The target was a TPR-repeat protein from the Parcubacteria group, possibly a single domain of it.

Target sequence: MEHESTKEAIALNDKGNALYQLGNYQEAIKAYNEALKIDPKSVIVLNNKGNALRRMCCYMEMLEVCVEVINIDENNETARRNMAIAMPHLT

Starting nanobody, numbered sequentially: EVQLVESGGGLVQAGGSLRLSCVASGIWIANRITAWYRQPPGNERDWVATIGRTWPEYADSVKGRFTVSRDNAKNTLYLQMNSLEPEDTATYYCWDFTYKIWGQGTLVTVSS

Structure prediction before any mutation:
């Protein structure tokens, strides 16, 4: 039953990654958001979204994504590092 | 209402130590993301340290000298500052992620 939703979430994440590689960060985030509607606790997709937000200099939104990852996986090194990158830019 | 109040600032000689406190009221800061920032005279606000649920993070410039901690019973965030240098001179602020609020700050002056 979950296999079809899992395949759809993976495909949307892959679409986001392809857009990210092209430098289309806003569109990448839209694809990641669609994947997150299906799999809201995907640490992989959340971190990918955070990376795109970083490239757009959207540091508060980036921090919010990092906090979501930490709430799911308290020891996630990517989210902790991204938090440390975002914190100096907050006002 | 929600408020953060810093204290413990003052004048200290290089090599000395200070402990700053940030008392929260109107919110419960236990297990929440809270941080210390500082604003040197005539400069922008710089991040110093963050404490979340488990692990603190530090700016490179303060690693090994500063320690952030939290006393949940007192709803208070601390910053222990050791081996102080003149470059640490700043107004120190605490910040809460949940409410996006700042304290009013406490001045630390490190003299040579």
């Amino acid at each position: 039953m979950e296999h079809e939703s899992t395949k759809e979430a993976i495909a949307l994440n892959d679409k986001g990654n392809a857009l990210y590689q092209l430098g289309n960060y806003q569109e990448a985030i839209k694809a990641y958001n669609e994947a997150l509607k299906i799999d809201p606790k995907s640490v992989i997709v959340l971190n990918n979204k955070g990376n795109a937000l970083r490239r757009m200099c959207c540091y508060m939104e980036m921090l919010e994504v990092c906090v979501e990852v930490i709430n799911i996986d308290e020891n996630n090194e990517t989210a902790r590092r991204n938090m440390a990158i975002a914190m100096p830019h907050l006002t | 209402e929600v408020q953060l109040v810093e204290s413990g600032g003052g004048l200290v000689q290089a090599g000395g130590s200070l402990r700053l406190s940030c008392v929260a009221s109107g919110i419960w800061i236990a297990n929440r993301i809270t941080a210390w920032y500082r604003q040197p005279p005539g400069n922008e606000r710089d991040w110093v340290a963050t404490i979340g649920r488990t692990w603190p993070e530090y700016a490179d410039s303060v690693k090994g000298r500063f320690t952030v901690s939290r006393d949940n019973a007192k709803n208070t965030l601390y910053l222990q500052m050791n081996s102080l240098e003149p470059e640490d001179t700043a107004t120190y602020y605490c910040w809460d992620f949940t409410y996006k609020i700042w304290g009013q700050g406490t001045l630390v002056t490190v003299s040579s």

All structures and effects on binding here were predicted by scoring computer-built interfaces, not measured.

## Design 1

Ala35→Met/Thr54→Arg/Phe97→Ile was applied to the starting nanobody, the first lead. Ala35 (CDR1) had grazed target Met87, Thr54 (CDR2) had no lasting contact, and Phe97 (CDR3) lay against target Leu63, Glu64 and Val67. The result was a much poorer predicted binder. No reliable pose emerged, so contacts could not explain why.

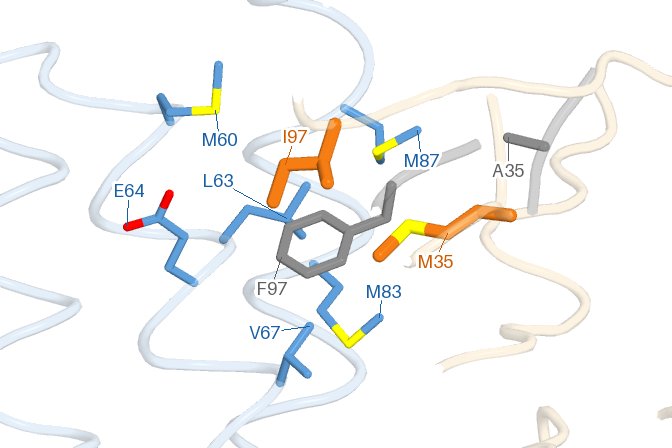
Phe97→Ile and Ala35→Met near target Leu63, Val67 and Met87, with old side chains gray, new ones orange and target residues blue. Dashes in these pictures mark polar contacts in a single prediction; some don't hold up in repeat predictions, and the text doesn't count them.

## Design 2

In Thr54→Val/Pro56→Leu/Lys100→Tyr, neither CDR2 residue had a steady partner, while Lys100 (CDR3) rested on target Met60. Predicted affinity decreased sharply. The model could not place the nanobody with confidence, leaving the cause open.

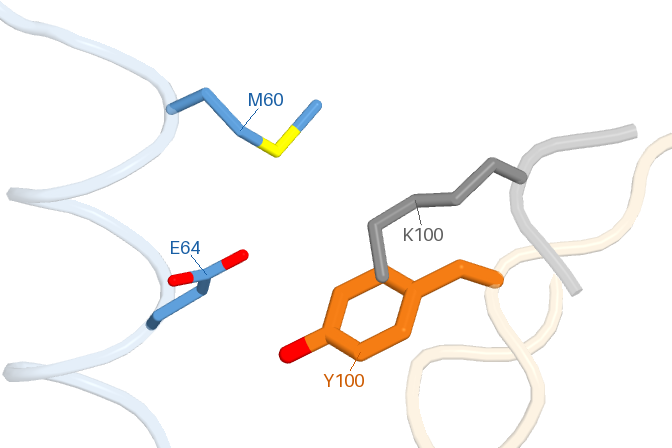
Lys100→Tyr beside target Met60 and Glu64.

## Design 3

Next came Thr50→Glu/Arg53→Gln/Phe97→Leu. In CDR2, Thr50 had touched target Met87 and Arg53 had brushed target Glu74; Phe97 covered target Leu63, Glu64 and Val67. This design was far inferior by the score, with no dependable pose. A charge beside the greasy target Met87 may have been costly.

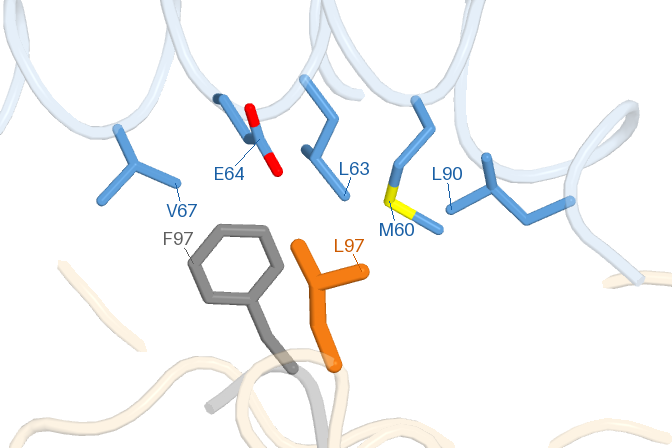
Phe97→Leu, overlaid on the earlier pose, with target Leu63, Glu64 and Val67.

## Design 4

Thr54→Ile/Trp95→Glu/Phe97→His changed the unengaged Thr54 and two CDR3 aromatics, which together covered target Leu63, Glu64, Val67, Met87 and Leu90. By the model, binding became much less likely. No convincing complex formed, plausibly because polar groups suited this largely hydrophobic patch poorly.

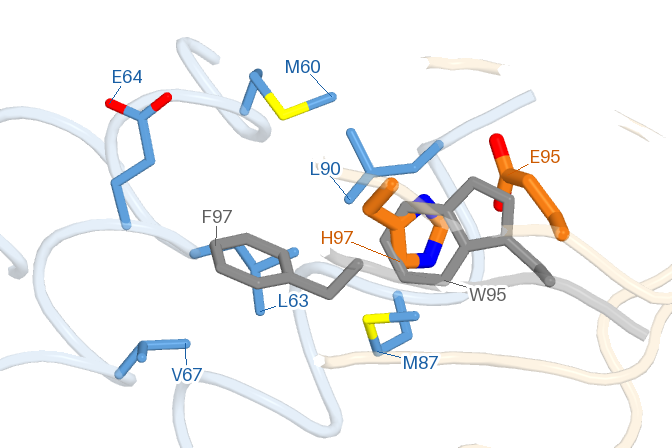
Phe97→His and Trp95→Glu near target Leu63, Val67, Met87 and Leu90.

## Design 5

In Gly52→Val/Trp55→Val/Phe97→Leu, CDR2's Gly52 had no stable contact, Trp55 leaned on target Arg80, and Phe97 met target Leu63, Glu64 and Val67. Predicted affinity increased, and this became the current lead.

Val52 nestled against target Val67, Ile70 and Met83, Val55 met target Ile70, Glu74 and Arg80, and Leu97 touched target Met60 and Leu63. Nearby, Arg53 reached target Asn71 and Thr54 hydrogen-bonded to target Glu74. The valines probably seated CDR2 more closely, though no swap was tested alone.

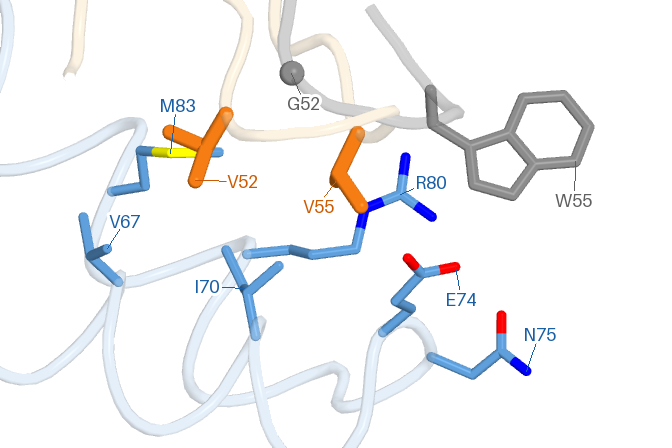
Trp55→Val and Gly52→Val among target Val67, Ile70, Glu74, Arg80 and Met83.

## Design 6

Thr50→Ile/Lys100→Gln altered a threonine now touching target Met83 and Met87, and the lysine on target Met60. The pair was superior by the score and was carried forward as the current lead. Both positions kept their partners, while Ile33 lost target Leu63. Isoleucine may have suited the methionines better than a hydroxyl did, but Gln100 could also have contributed.

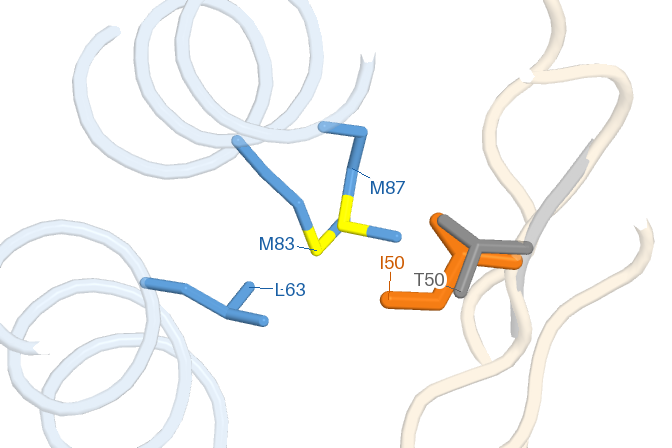
Thr50→Ile with target Leu63, Met83 and Met87.

## Design 7

Ile50→Arg/Arg53→Met/Leu97→Ile replaced the isoleucine on target Met83 and Met87, an arginine salt-bridged to target Glu74, and the leucine on target Met60 and Leu63. Modelled affinity fell steeply, and no trustworthy pose remained. Putting charge on a nonpolar patch while removing an ion pair was a plausible cause.

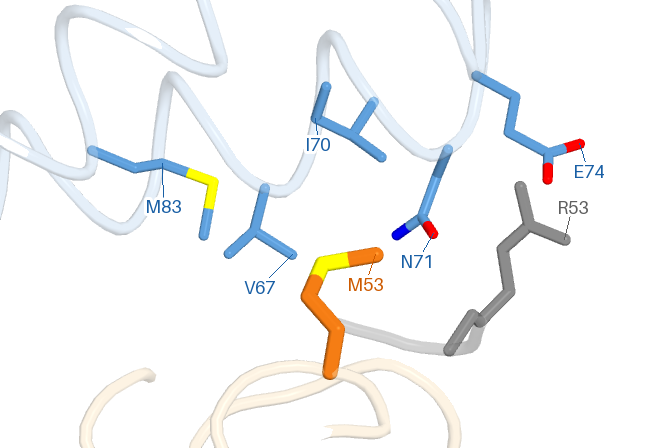
Arg53→Met near target Ile70, Asn71 and Glu74.

## Design 8

Before Arg53→Gln/Pro56→Leu, Arg53 paired with target Glu74 and the Pro56 backbone hydrogen-bonded to target Arg80. The variant was a poorer predicted binder than the current lead. Gln53 hydrogen-bonded to target Asn71 instead, and Leu56 had no steady partner. The neutral amide may not have made up for the lost salt bridge.

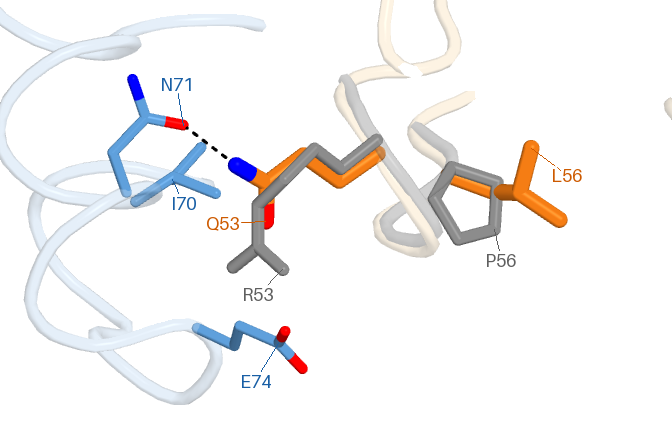
Arg53→Gln and Pro56→Leu with target Ile70, Asn71 and Glu74.

## Design 9

Ile50→Thr/Leu97→Phe/Gln100→Arg involved Ile50 on target Met83 and Met87, Leu97 on target Met60 and Leu63, and Gln100 on target Met60. It proved inferior by the score. Phe97 added target Glu64 and Arg100 kept its predecessor's partner, but Thr50 held only target Met87. Thinner coverage of the methionines was one possible reason.

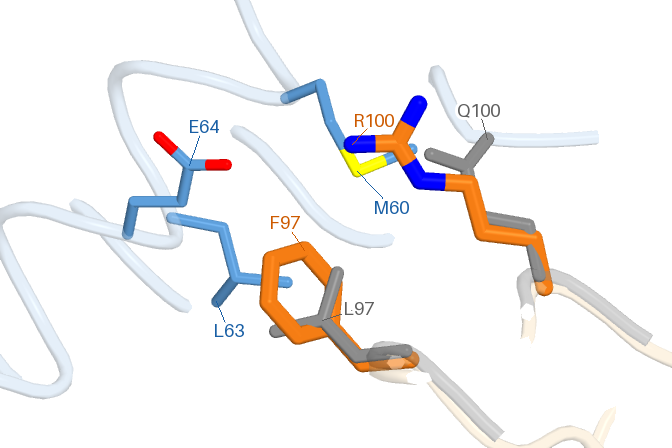
Leu97→Phe and Gln100→Arg beside target Met60, Leu63 and Glu64.

## Design 10

Ile50→Tyr/Leu97→Thr/Gln100→Pro revisited the same residues, which covered target Met60, Leu63, Met83 and Met87. The model found this design far less likely to bind and gave no credible pose. Tyrosine may have been too bulky, or proline may have distorted CDR3.

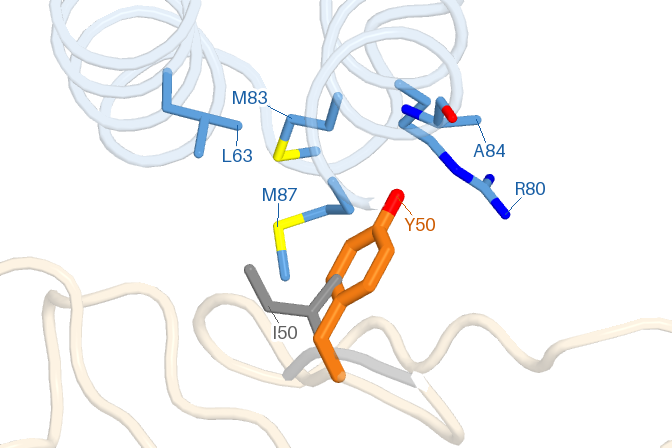
Ile50→Tyr near target Leu63, Met83 and Met87.

## Design 11

In Val52→Ile/Glu57→Asn/Leu97→Thr, Val52 had contacted target Val67, Ile70 and Met83. Glu57 (CDR2) had salt-bridged target Arg80 and touched target Met83, and Leu97 lay on target Met60 and Leu63. Predicted affinity decreased. Ile52 lost target Ile70, Asn57 managed only a hydrogen bond to the target Arg80 backbone, and Thr97 scarcely reached its partners. Any of these losses could have mattered.

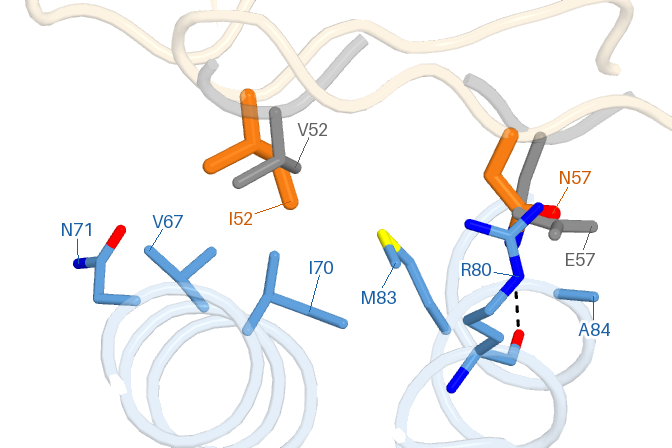
Val52→Ile and Glu57→Asn with target Val67, Ile70, Arg80 and Met83.

## Design 12

Ala35→Leu/Val52→His/Gln100→Gly changed the alanine skimming target Met87, the valine among target Val67, Ile70 and Met83, and the glutamine on target Met60. A far poorer predicted binder resulted, without a settled pose. Histidine was perhaps too large and polar for the valine's niche.

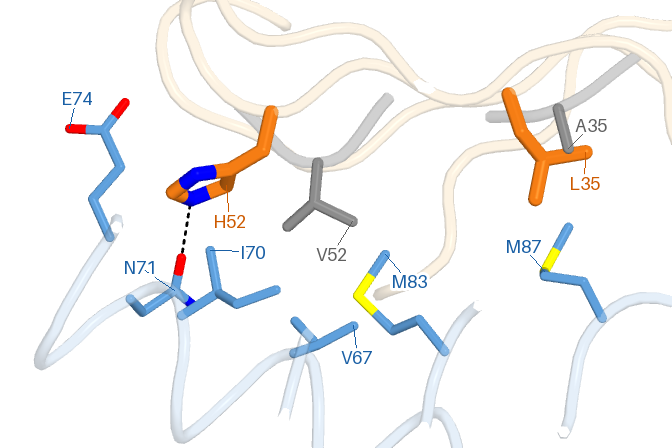
Val52→His and Ala35→Leu near target Val67, Ile70, Met83 and Met87.

## Design 13

Ahead of Ile33→Leu/Thr54→Ser/Leu97→His, Ile33 (CDR1) sat on target Val67, Thr54 only brushed target Glu74, and Leu97 covered target Met60 and Leu63. Binding was less likely, by the model. Leu33 added target Leu63 and Ser54 changed little, but His97 touched only target Glu64, and Trp95 lost target Met87. Weaker hydrophobic packing by CDR3 seemed a likely cause.

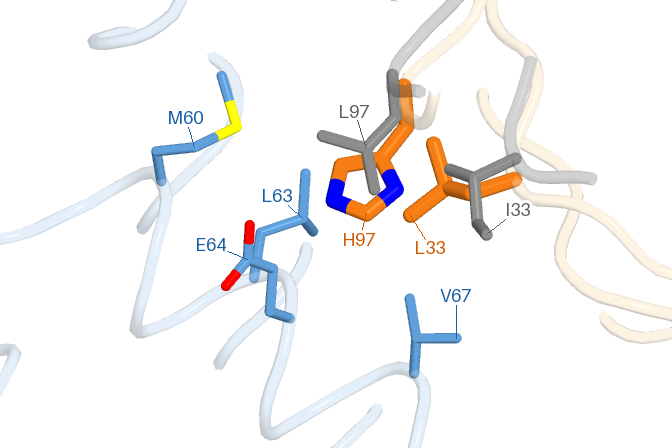
Leu97→His and Ile33→Leu with target Met60, Leu63, Glu64 and Val67.

## Design 14

Ile50→Met/Val52→Phe/Glu57→Asp enlarged the residues covering target Val67, Ile70, Met83 and Met87, and shortened the partner of target Arg80. By the score, it was inferior to the current lead. Met50 and Phe52 kept their contacts, but Asp57 hardly reached target Arg80, and Val55 lost target Ile70 and Glu74. Aspartate may have been too short, or the added bulk may have shifted CDR2.

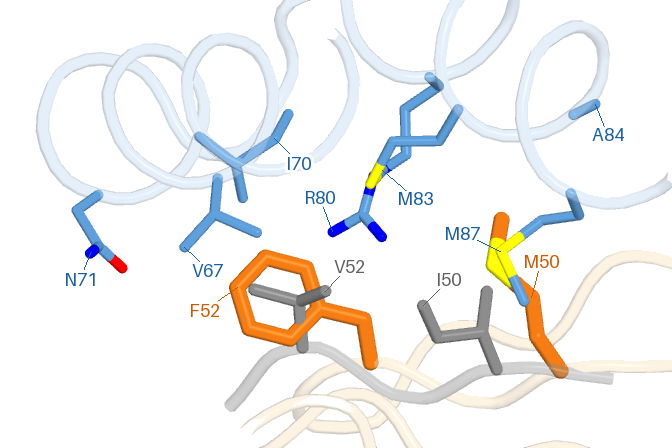
Val52→Phe and Ile50→Met among target Val67, Ile70, Met83 and Met87.

## Design 15

Arg53→Ser/Glu57→Gln neutralized the residues paired with target Glu74 and Arg80, respectively. Computed affinity went down. Ser53 merely grazed target Asn71, and Gln57 hydrogen-bonded to the target Arg80 backbone. Both salt bridges were gone, which suggested that complementary charge helped at one or both sites.

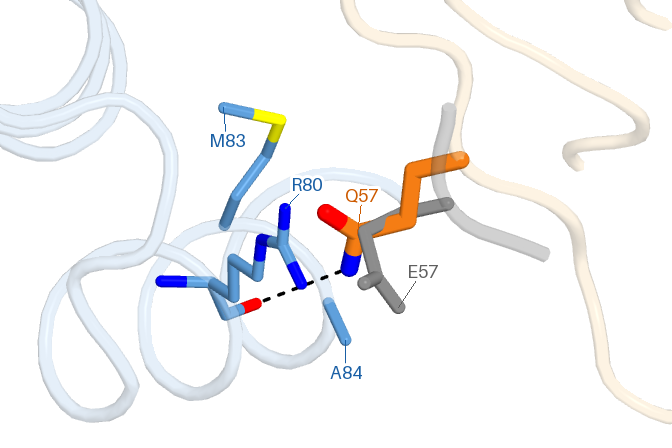
Glu57→Gln beside target Arg80, Met83 and Ala84.

## Design 16

With Ile50→Lys/Arg53→Pro/Trp95→Ile, the outgoing Ile50 had touched target Met83 and Met87, Arg53 had paired with target Glu74, and Trp95 had spanned target Met60, Leu63 and Met87. This variant was much less likely to bind, by the model, and its pose was uncertain. A buried charge, a lost ion pair or the missing indole could each have been responsible.

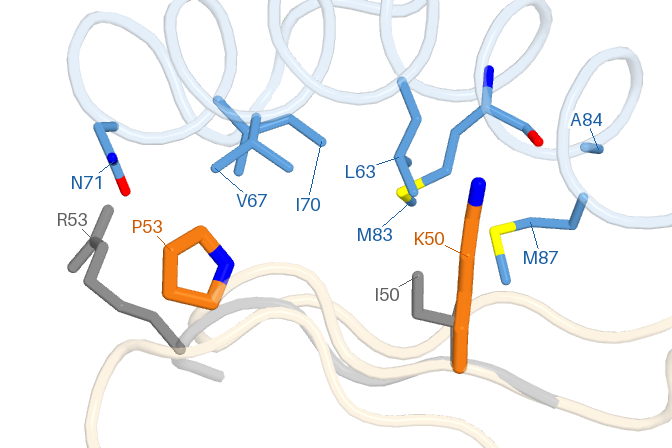
Ile50→Lys and Arg53→Pro, overlaid on the earlier pose, near target Asn71, Met83 and Met87.

## Design 17

Ile33→Leu/Glu57→Phe exchanged the isoleucine on target Val67 and the glutamate on target Arg80 and Met83. Predicted affinity decreased greatly. Leu33 kept its partner, and Phe57 lay against target Ile70, Arg80 and Met83. However, the salt bridge vanished, and Trp47, Ile50 and Val55 lost target Ala84, Met83 and Arg80, respectively. The ring may have crowded its neighbors away.

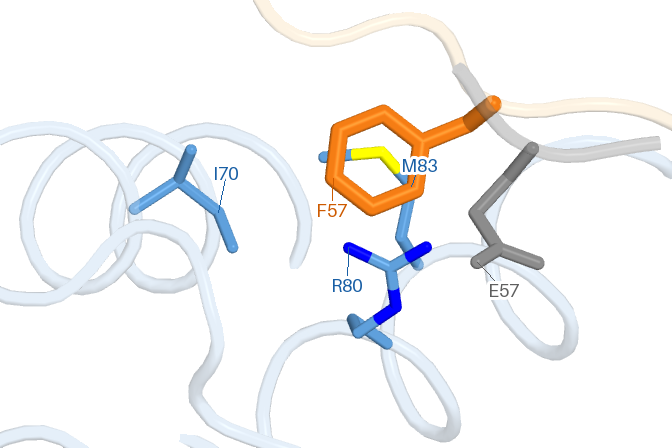
Glu57→Phe with target Ile70, Arg80 and Met83.

## Design 18

In Ile33→Val/Pro56→Val/Leu97→Phe, Ile33 had rested on target Val67, the Pro56 backbone had bonded to target Arg80, and Leu97 had covered target Met60 and Leu63. This was a better predicted binder and became the current lead.

Val33 kept target Val67, Val56 only skimmed target Arg80, and Phe97 extended to target Glu64. The broader ring may have helped, but it also appeared in the lower-scoring design 9, so its value remained uncertain.

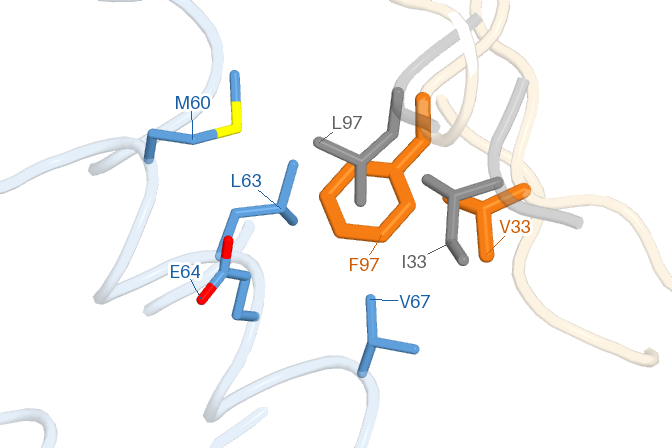
Leu97→Phe and Ile33→Val beside target Met60, Leu63, Glu64 and Val67.

## Design 19

Before Ala35→Pro/Ile50→Thr/Arg53→Ala, Ala35 grazed target Met87, Ile50 contacted target Leu63, Met83 and Met87, and Arg53 touched target Asn71 while pairing with target Glu74. The design came out far inferior by the score. Pro35 and Thr50 met only target Met87, Ala53 touched target Glu74 without a salt bridge, and Trp95 lost target Leu63. Reduced packing and lost charge pairing probably contributed, and proline may have strained the backbone.

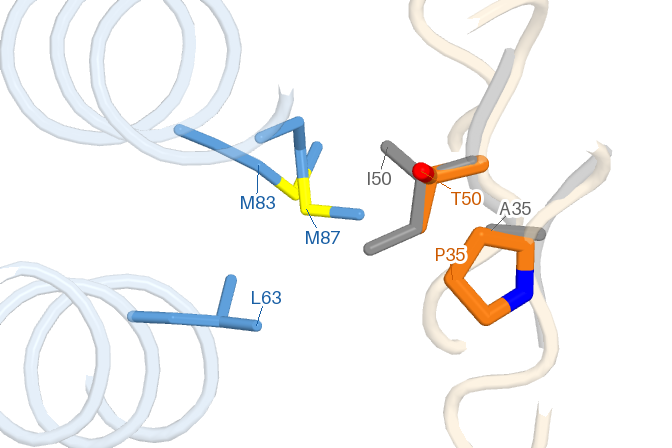
Ile50→Thr and Ala35→Pro near target Leu63, Met83 and Met87.

## What the predictions favored

Design 18 was the best overall, a far better predicted binder than the start, with a confidently modelled interface. It carried Ile33→Val/Thr50→Ile/Gly52→Val/Trp55→Val/Pro56→Val/Lys100→Gln, with Phe97 restored.

Final sequence: EVQLVESGGGLVQAGGSLRLSCVASGIWIANRVTAWYRQPPGNERDWVAIIVRTVVEYADSVKGRFTVSRDNAKNTLYLQMNSLEPEDTATYYCWDFTYQIWGQGTLVTVSS

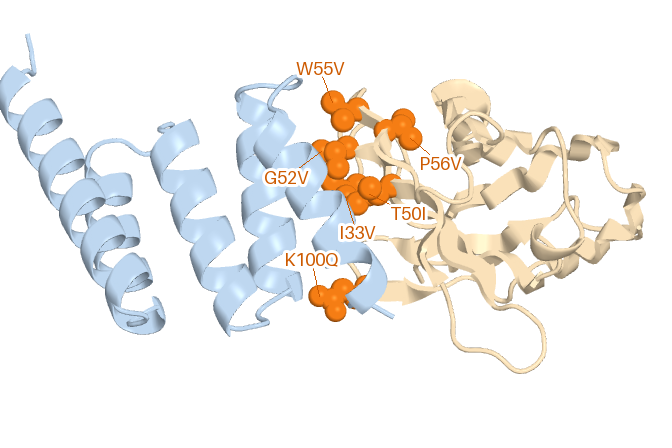
The final complex, with the target pale blue, the binder pale orange and side chains that differ from the start as orange spheres.

The predictions favored nonpolar cover for the target's helical face of Met60, Leu63, Val67, Ile70, Met83 and Met87. On the binder, that meant compact branched residues at 33, 50, 52 and 55, tryptophan at 95, and phenylalanine or leucine at 97. At the edge, they favored binder Arg53 opposite target Glu74 and binder Glu57 opposite target Arg80. Framework Tyr37, which hydrogen-bonded to the backbone of target Met87 and Leu90, and Trp47, which covered target Ala84, Met87 and Pro88, were never varied.

Since swaps always came in groups, the things to avoid were patterns rather than isolated effects. The predictions disfavored designs with charge at binder position 50, larger residues at 35, anything bigger than valine at 52, polar residues at 97, or a replacement for Arg53, Glu57 or Trp95.